# Fitting an antibody to a charged site on a HEAT repeat protein

A surface crowded with glutamates, aspartates and arginines is awkward to bind. Covering its charges strips away their water, a cost that must be repaid through salt bridges, hydrogen bonds and close packing. This site, on a HEAT repeat domain-containing protein from Actinomycetota, spread such charges over helices and loops, among a few aromatic side chains.

Target sequence: MTLAEAAARADELAKGGNERELADLRREWADEMDFAARSADYRERAAAYRAIGQFRFRQKTDLLRRGLEDESPACRGSALLSLELLSRDAPREINAVRPLLHSLANADDNPAVRRLAVIALRNGSPQRDTVVLLQGIAEEESLERDLRETAAKVAAGLEKKARAR

Starting antibody Fv: VH: QVQLQQSGPELVRPGASVKISCKASGYSTRFFAINWVKQRPGQGLEWIGWIDLFDGKTKYNEKFKGKATLTVDKSSSTAFMQLSSLTSEDSAVYFCATYALRAAGYWGQGTTVTVSS VL: DIVMTQAAFSNPVTLGTSASISCRSSKSLLQSNGNTYLYWYLQRPGQSPQLLIYRASNRLSGVPDRFSGSGSGTDFALRISRVEAEDVGVYYCGQNINSSRTFGTGTKLELK

Predicted structure:
Amino acid sequence: MTLAEAAARADELAKGGNERELADLRREWADEMDFAARSADYRERAAAYRAIGQFRFRQKTDLLRRGLEDESPACRGSALLSLELLSRDAPREINAVRPLLHSLANADDNPAVRRLAVIALRNGSPQRDTVVLLQGIAEEESLERDLRETAAKVAAGLEKKARAR
Amino acid sequence: QVQLQQSGPELVRPGASVKISCKASGYSTRFFAINWVKQRPGQGLEWIGWIDLFDGKTKYNEKFKGKATLTVDKSSSTAFMQLSSLTSEDSAVYFCATYALRAAGYWGQGTTVTVSS
Amino acid sequence: DIVMTQAAFSNPVTLGTSASISCRSSKSLLQSNGNTYLYWYLQRPGQSPQLLIYRASNRLSGVPDRFSGSGSGTDFALRISRVEAEDVGVYYCGQNINSSRTFGTGTKLELK
């Protein structure tokens, strides 16, 4: 069984509320995630960053910051997917790395990474600077349609969140 | 492909210190760990420890605490090992290696340290 | 620490015949995730070690299929079918089930 296969199972266990079995699976694979995150092979690092989210492994969220700064877009994307999953009920996870997420959304050379950063910002506390940045992305006609539409939706959602508080 | 280039041979006196280097080149070189391994003449391999090139985090074999100090220069993707209070027991070839497949996957060419009594 | 034990010497072999190198660990290397974290390295004369086999039985890309790893738990073997001159060197087994990895003492393979 690979780390990726175990992570897929962990995600199913988490969705099903099988917390005892999920905790066992975290212990069984914790070292594999640590080693893979430090591999010279970026594919192994990306797999580790993705797995952290699928395992709901909050004790390893410090490794995600490493992944957000990785030179490989596969690693940055994988870290963003995990960060989004872990932040759905924990806005502090987004708020702690907001400047980095702004940089990724605004300037990453990979459009998929930019879109994933925009999606992750949805889970943070509303902030005017974030809304303005996302509106600028939505209005930039040289950018891909999917990115612009995603930025518009997230900006609108954050504005709605701001009014509700 | 990741390549590891180590510094040249060292001839040093007992009681001195020496600092040797391992430079990573290739793709994504600032985001992995470097292991250090000792091999005495005609002997096996001993793991010394590893250092993370990204944040300088280290782990040491307990046997080498106080003997080896691992550091990093992130901007040049270079790991360093300093060996202190040298004795003849420290005469060895020292290798750096990356992780790959949870193993020591890519190895440097080795640095010979000779402690002349 | 997990002690890795190897015989110091394999009998000298004739080119084209088979060799087998044994390795024993002081604790099981089979982990609860189903993986066995045993590795085989070759160090040719004057060279750095190189990884041959990972997780007991998997050949690294580029390693000839005449190399095969086997074993489970605490007892492992590296078999070399049809030994070639380039196979001469010292073979190390190693474990990595925690951050404090250890290596065997090495087994020297020599030609007759």
């Amino acid at each position: 069984m690979t780390l990726a296969e175990a992570a897929a199972r962990a995600d199913e266990l988490a969705k099903g509320g099988n917390e005892r079995e999920l905790a066992d699976l975290r212990r069984e694979w914790a070292d594999e995630m640590d080693f893979a995150a430090r591999s010279a092979d970026y594919r192994e690092r990306a797999a580790a960053y993705r797995a952290i989210g699928q395992f709901r492994f909050r004790q390893k969220t410090d490794l995600l910051r490493r992944g957000l700064e990785d030179e490989s877009p596969a690693c940055r994307g994988s870290a963003l997917l995990s960060l989004e999953l872990l932040s759905r009920d924990a806005p502090r996870e987004i708020n702690a790395v907001r400047p980095l997420l702004h940089s990724l959304a605004n300037a990453d050379d990979n459009p998929a990474v930019r879109r994933l950063a925009v999606i992750a910002l949805r889970n943070g506390s509303p902030q005017r600077d974030t809304v303005v940045l996302l509106q600028g992305i939505a209005e930039e006609e040289s950018l891909e349609r999917d990115l612009r539409e995603t930025a518009a939706k997230v900006a609108a959602g954050l504005e709605k969140k701001a009014r509700a508080r | 492909q990741v390549q590891l280039q180590q510094s040249g041979p060292e001839l040093v006196r007992p009681g001195a210190s020496v600092k040797i280097s391992c430079k990573a080149s290739g793709y994504s070189t600032r985001f992995f760990a470097i292991n250090w391994v000792k091999q005495r003449p005609g002997q096996g391999l001993e793991w010394i420890g590893w250092i993370d090139l990204f944040d300088g985090k280290t782990k040491y074999n307990e046997k080498f605490k106080g003997k080896a100090t691992l550091t990093v220069d992130k901007s040049s993707s270079t790991a360093f090992m300093q060996l202190s209070s040298l004795t003849s027991e420290d005469s060895a070839v020292y290798f750096c290696a990356t992780y790959a497949l949870r193993a020591a996957g890519y190895w440097g060419q080795g640095t010979t340290v000779t402690v002349s009594s | 620490d997990i002690v890795m034990t190897q015989a110091a010497f394999s009998n000298p072999v004739t080119l084209g015949t088979s060799a087998s190198i044994s390795c024993r660990s002081s604790k099981s290397l089979l982990q609860s995730n189903g993986n066995t974290y045993l590795y085989w390295y070759l160090q040719r004369p004057g060279q750095s070690p190189q990884l041959l086999i990972y997780r007991a039985s998997n050949r690294l890309s580029g390693v000839p299929d005449r190399f095969s790893g086997s074993g489970s738990g605490t007892d492992f073997a590296l078999r070399i079918s049809r030994v070639e001159a380039e196979d001469v060197g010292v073979y190390y087994c190693g474990q990595n089930i925690n951050s404090s990895r250890t290596f065997g003492t090495g087994t020297k393979l020599e030609l007759k």

Every structure and binding effect described here was predicted by computation, not measured. Antibody residues are marked HC (heavy chain) or LC (light chain) and numbered sequentially along each chain; unmarked residues belong to the target.

In the starting model, HC D52 paired with R38 and R66, and HC R102 with E32. HC F31 lay against R45 and E69 to E71, while CDR-L1 reached E28 and W29. Each variant was built on the working design, the best so far, and compared with it.

## 1. CDR-H3

With HC A100I and HC L101Y, the predicted hold on the target was firmer. The alanine had only grazed S39 and E44, whereas isoleucine packed against D41. Tyrosine kept the backbone hydrogen bond to E44 and added packing there. Fuller coverage of this acidic patch may have helped, though neither mutation could be credited alone. Both entered the working design.

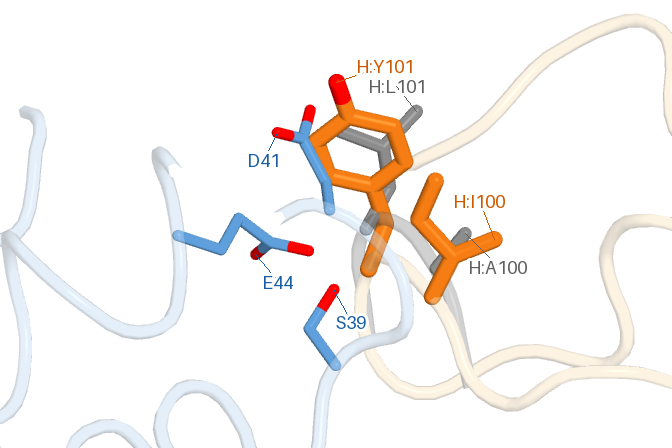
HC A100I and HC L101Y beside S39, D41 and E44, with old side chains gray, new ones orange and target residues blue. Here and below, any dashes link polar atoms that lie close in one sampled model; some don't hold up in repeat predictions, and the text doesn't count them.

## 2. Across the heavy-chain loops and CDR-L1

HC F32R, HC D52R, HC Y101S and LC N33L were flagged for a large predicted loss of affinity. The antibody moved to a different pose, with HC R32 pairing with E140 and LC L33 meeting E149 and K153. An arginine at HC 52 would have faced R38 and R66 in the old pose, so repulsion plausibly contributed. The variant was dropped.

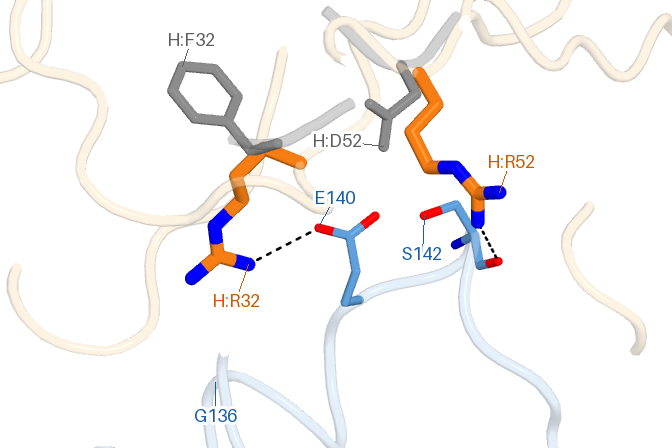
HC F32R and HC D52R near G136, E140 and S142, with the earlier binder laid onto this variant's pose.

## 3. CDR-H1 and CDR-L3

Carrying HC S28G, HC F32M, LC I97V and LC S100P, the antibody was predicted to bind better. Glycine hydrogen-bonded to E71 through its backbone, and neighboring HC Y27 gained contacts with E71 and S72. Methionine kept the packing on A40 but gave up S39. Trimming these side chains may have let CDR-H1 settle closer; neither LC position touched the target steadily. All four mutations were carried forward.

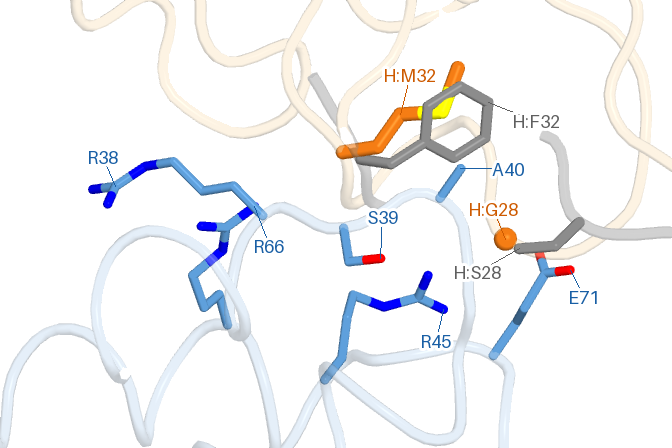
HC S28G and HC F32M among R38, S39, A40 and E71.

## 4. CDR-H3

HC I100A, HC Y101L and HC R102F together brought a probable large impairment in modelled binding. The first two undid variant 1, losing the D41 packing and most contact with E44. Phenylalanine lay against E32 and E44 but could not replace the arginine's salt bridge to E32, probably leaving that acid poorly compensated. None was kept.

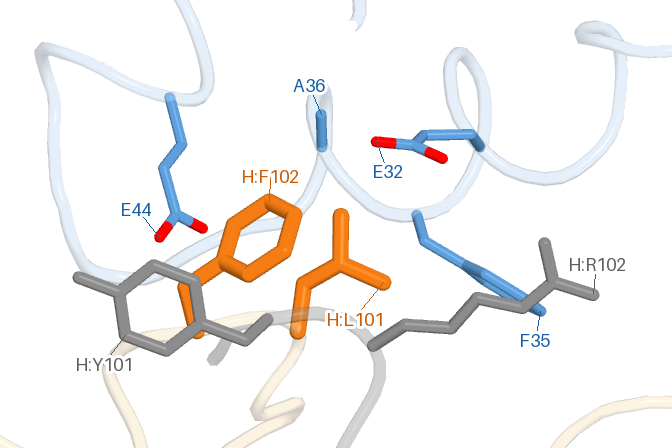
HC Y101L and HC R102F near E32, F35 and E44, with the earlier binder laid onto this variant's pose.

## 5. Across the heavy-chain loops and CDR-L1

For HC F31D, HC D52R, HC T98F and LC N33Y, predicted binding went steeply downward. No reliable pose emerged, so new contacts could not be read. In the old pose, the aspartate would have sat near the acidic run E69 to E71, and the arginine beside R38 and R66. Either mismatch could have hurt. The working design stood.

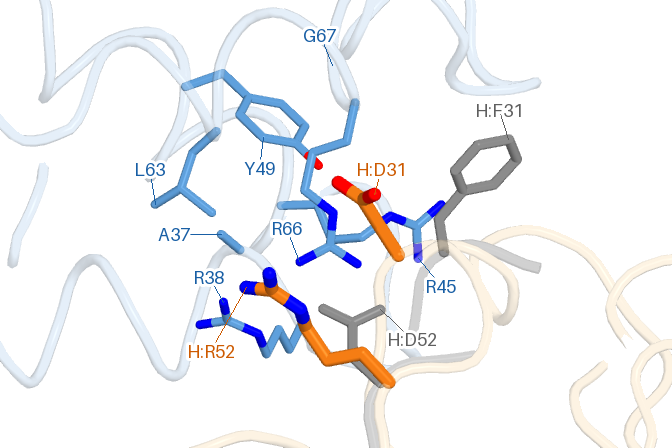
HC F31D and HC D52R near R38, R45 and R66, with the variant laid onto the earlier pose.

## 6. CDR-H1 and CDR-L1

HC M32L with LC N33H loosened the predicted hold. Leucine still packed on A40, and histidine retained packing on E28 and W29 and a hydrogen bond to E28. These similar contacts did not explain the loss, and the pair was set aside.

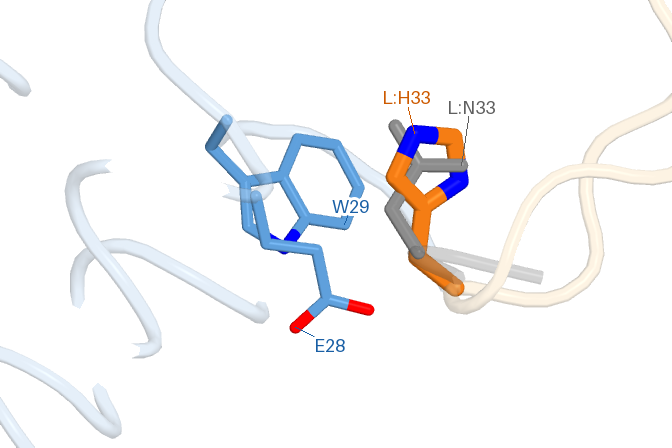
LC N33H beside E28 and W29.

## 7. CDR-H3

HC I100T and HC Y101I signalled a possible loss of predicted affinity. Threonine gained a hydrogen bond to E44 but surrendered the packing on D41, while isoleucine kept only the backbone bond to E44. An exposed hydrogen bond competes with water and may not have repaid the lost packing. Neither mutation was retained.

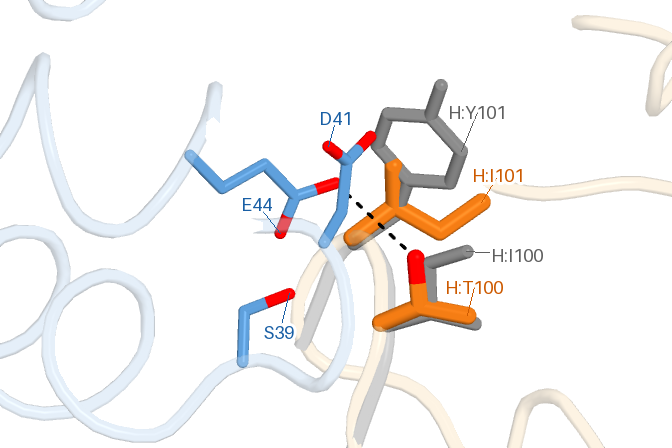
HC I100T and HC Y101I near S39, D41 and E44.

## 8. CDR-H1, CDR-H3 and CDR-L1

Bearing HC F31H, HC R102D and LC N33Y, the antibody was expected to bind far worse. Histidine lost the phenylalanine's contact with E69. Tyrosine shifted toward M1, R9 and L25, losing W29 and the hydrogen bond to E28. The likeliest problem was the aspartate, which turned the E32 salt bridge into a meeting of two negative charges. The variant was discarded.

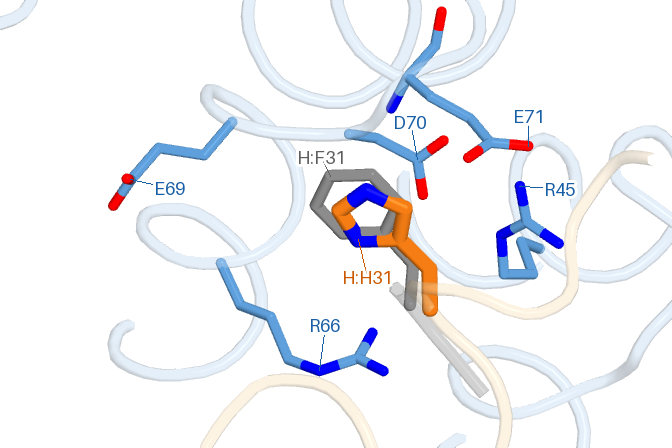
HC F31H among R45, R66, E69, D70 and E71.

## 9. Across the heavy-chain loops and CDR-L1

HC G28H, HC D52E, HC R102Q and LC S32G caused a marked impairment in predicted binding. Histidine packed on Y42, E71 and S72, apparently displacing HC Y27 from the latter two. Glutamate preserved both salt bridges at HC 52, but neutral glutamine forfeited the one to E32, and glycine scarcely reached E28. The new packing seemingly could not offset these losses, and the working design was unchanged.

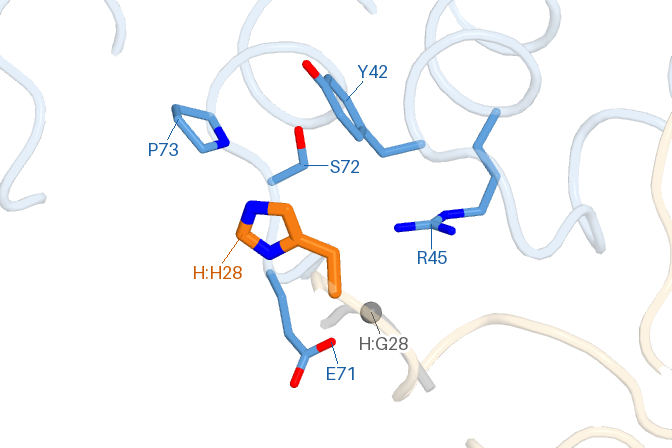
HC G28H near Y42, R45, E71 and S72.

## 10. CDR-H2 and CDR-H3

With HC F54N and HC R102Y, the predicted direction of binding was downward. The smaller asparagine touched R66 but no longer E69. Tyrosine covered D31, E32 and F35 without a salt bridge, suggesting that an aromatic ring was a poor substitute for positive charge here. Both were dropped.

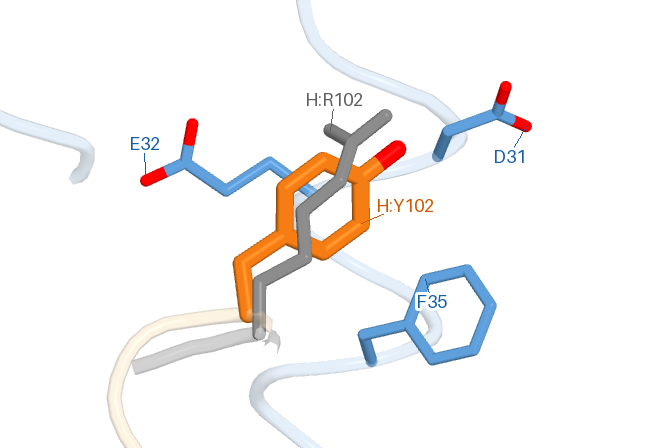
HC R102Y beside D31, E32 and F35.

## 11. Across the heavy-chain loops and CDR-L1

The variant with HC M32L, HC F54M, HC Y101M and LC S32P had a looser modelled grip. Each new residue kept its predecessor's partners: A40, R66 and E69, E44, and E28, respectively. The contacts therefore offered no clear cause, although HC M32L had also appeared in variant 6. The working design remained.

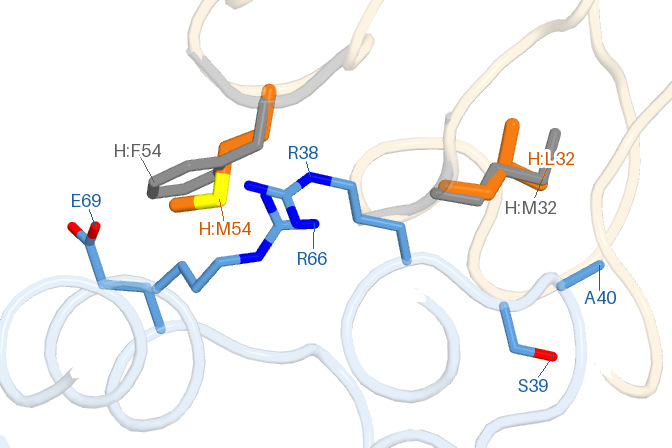
HC M32L and HC F54M near A40, R66 and E69.

## 12. CDR-H1, CDR-H2 and CDR-L1

HC G28T, HC D52N and LC N35F raised a warning of severe loss in predicted affinity. The model found no dependable pose. Asparagine resembles aspartate in shape but lacks the charge that paired with R38 and R66, a plausible cause. Added bulk near E71, or near M1 and W29, could also have contributed. Nothing was carried forward.

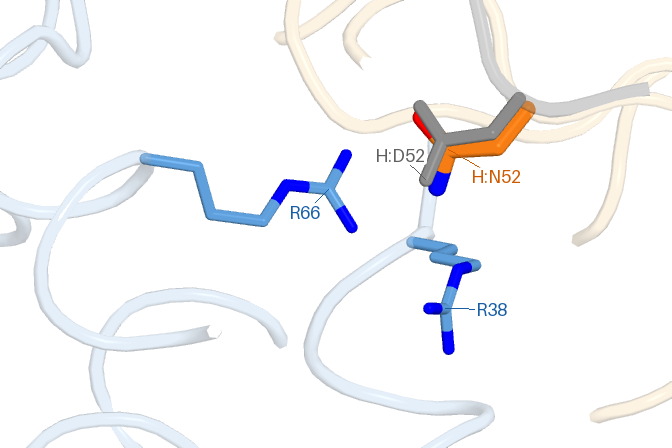
HC D52N beside R38 and R66, with the variant laid onto the earlier pose.

## 13. CDR-H1 and CDR-H3

Carrying HC F31Y, HC A33Y, HC Y99F and HC Y101W, the antibody was predicted to bind worse. HC Y31 hydrogen-bonded to the E69 backbone but lost R45 and R66. HC Y33 added F35 packing and another bond to R38, while HC W50 lost its R38 contact, perhaps through crowding. The other two mutations largely preserved their contacts. The variant was not kept.

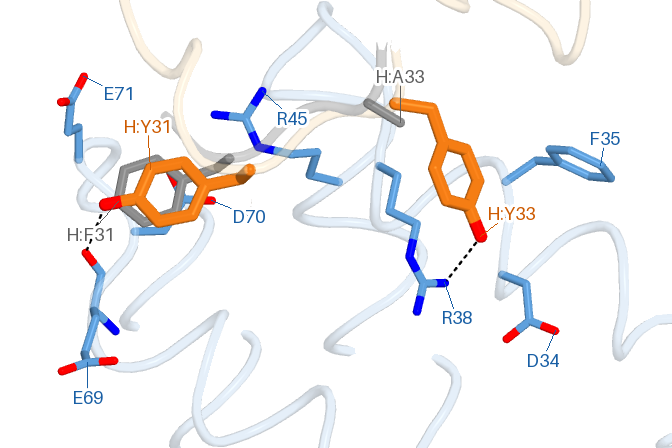
HC F31Y and HC A33Y among F35, R38, R45 and E69 to E71.

## 14. CDR-H3

HC Y101W with HC R102T was a probable setback for computed binding. Tryptophan engaged E44 as tyrosine had. Threonine touched E32 and F35 but could form no salt bridge, making the missing charge the likelier explanation. The pair was set aside.

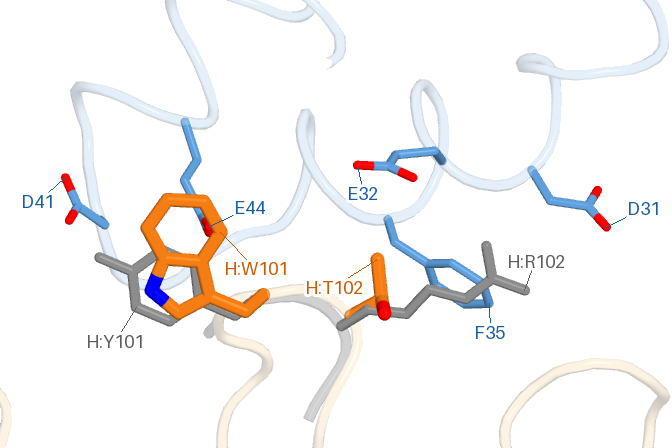
HC Y101W and HC R102T near E32, F35, D41 and E44.

## 15. CDR-H1, CDR-H3 and CDR-L3

For HC T29V, HC Y101R and LC R101M, predicted binding moved upward. Valine only brushed E71, and LC 101 had no steady target contact before or after. Arginine kept the backbone bond to E44 but lost the tyrosine's packing. Its charge may have suited nearby D41 and E44, though no salt bridge appeared. HC I100 and HC Y106 also gained packing on A40. All three mutations were adopted, with their separate contributions unresolved.

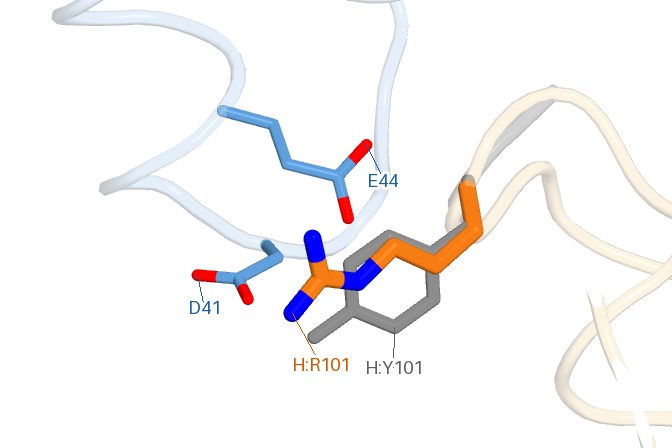
HC Y101R beside D41 and E44.

## The resulting design

Variant 15 was the best overall, predicted to bind far better than the start, with a confidently modelled interface. It carried HC S28G, T29V, F32M, A100I and L101R, plus LC I97V, S100P and R101M.

Final sequences: VH: QVQLQQSGPELVRPGASVKISCKASGYGVRFMAINWVKQRPGQGLEWIGWIDLFDGKTKYNEKFKGKATLTVDKSSSTAFMQLSSLTSEDSAVYFCATYIRRAAGYWGQGTTVTVSS VL: DIVMTQAAFSNPVTLGTSASISCRSSKSLLQSNGNTYLYWYLQRPGQSPQLLIYRASNRLSGVPDRFSGSGSGTDFALRISRVEAEDVGVYYCGQNVNSPMTFGTGTKLELK

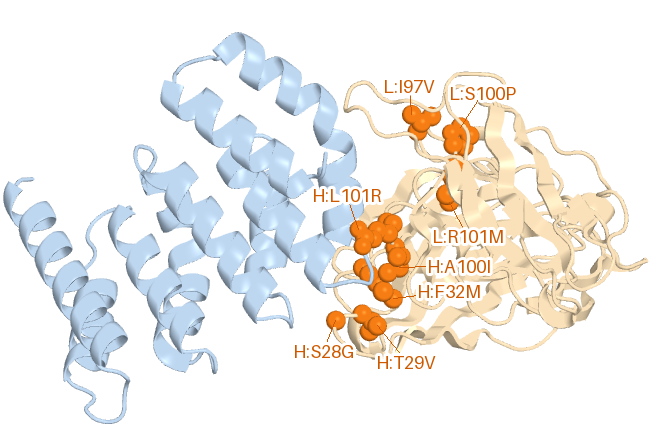
The final complex, with the target pale blue, the binder pale orange and side chains that differ from the start shown as orange spheres.

## What this target wants

The predictions favored two charge anchors: aspartate at HC 52 for R38 and R66, and arginine at HC 102 for E32. Every variant altering either fared worse, though always alongside other mutations.

Around these anchors, they favored phenylalanines at HC 31 and 54 against the R66 and E69 region, glycine at HC 28 beside E71, and methionine at HC 32 and isoleucine at HC 100 over A40. HC A33 and HC Y99 bonded to the backbone of R38 and A40, and the small, polar LC N33 fitted E28 and W29. HC 101 bonded to E44 through its backbone with many side chains, and was arginine in the best design.

The predictions argued against neutralizing or reversing either anchor, adding bulk at HC 28 or 33, and trading packing for extra hydrogen bonds.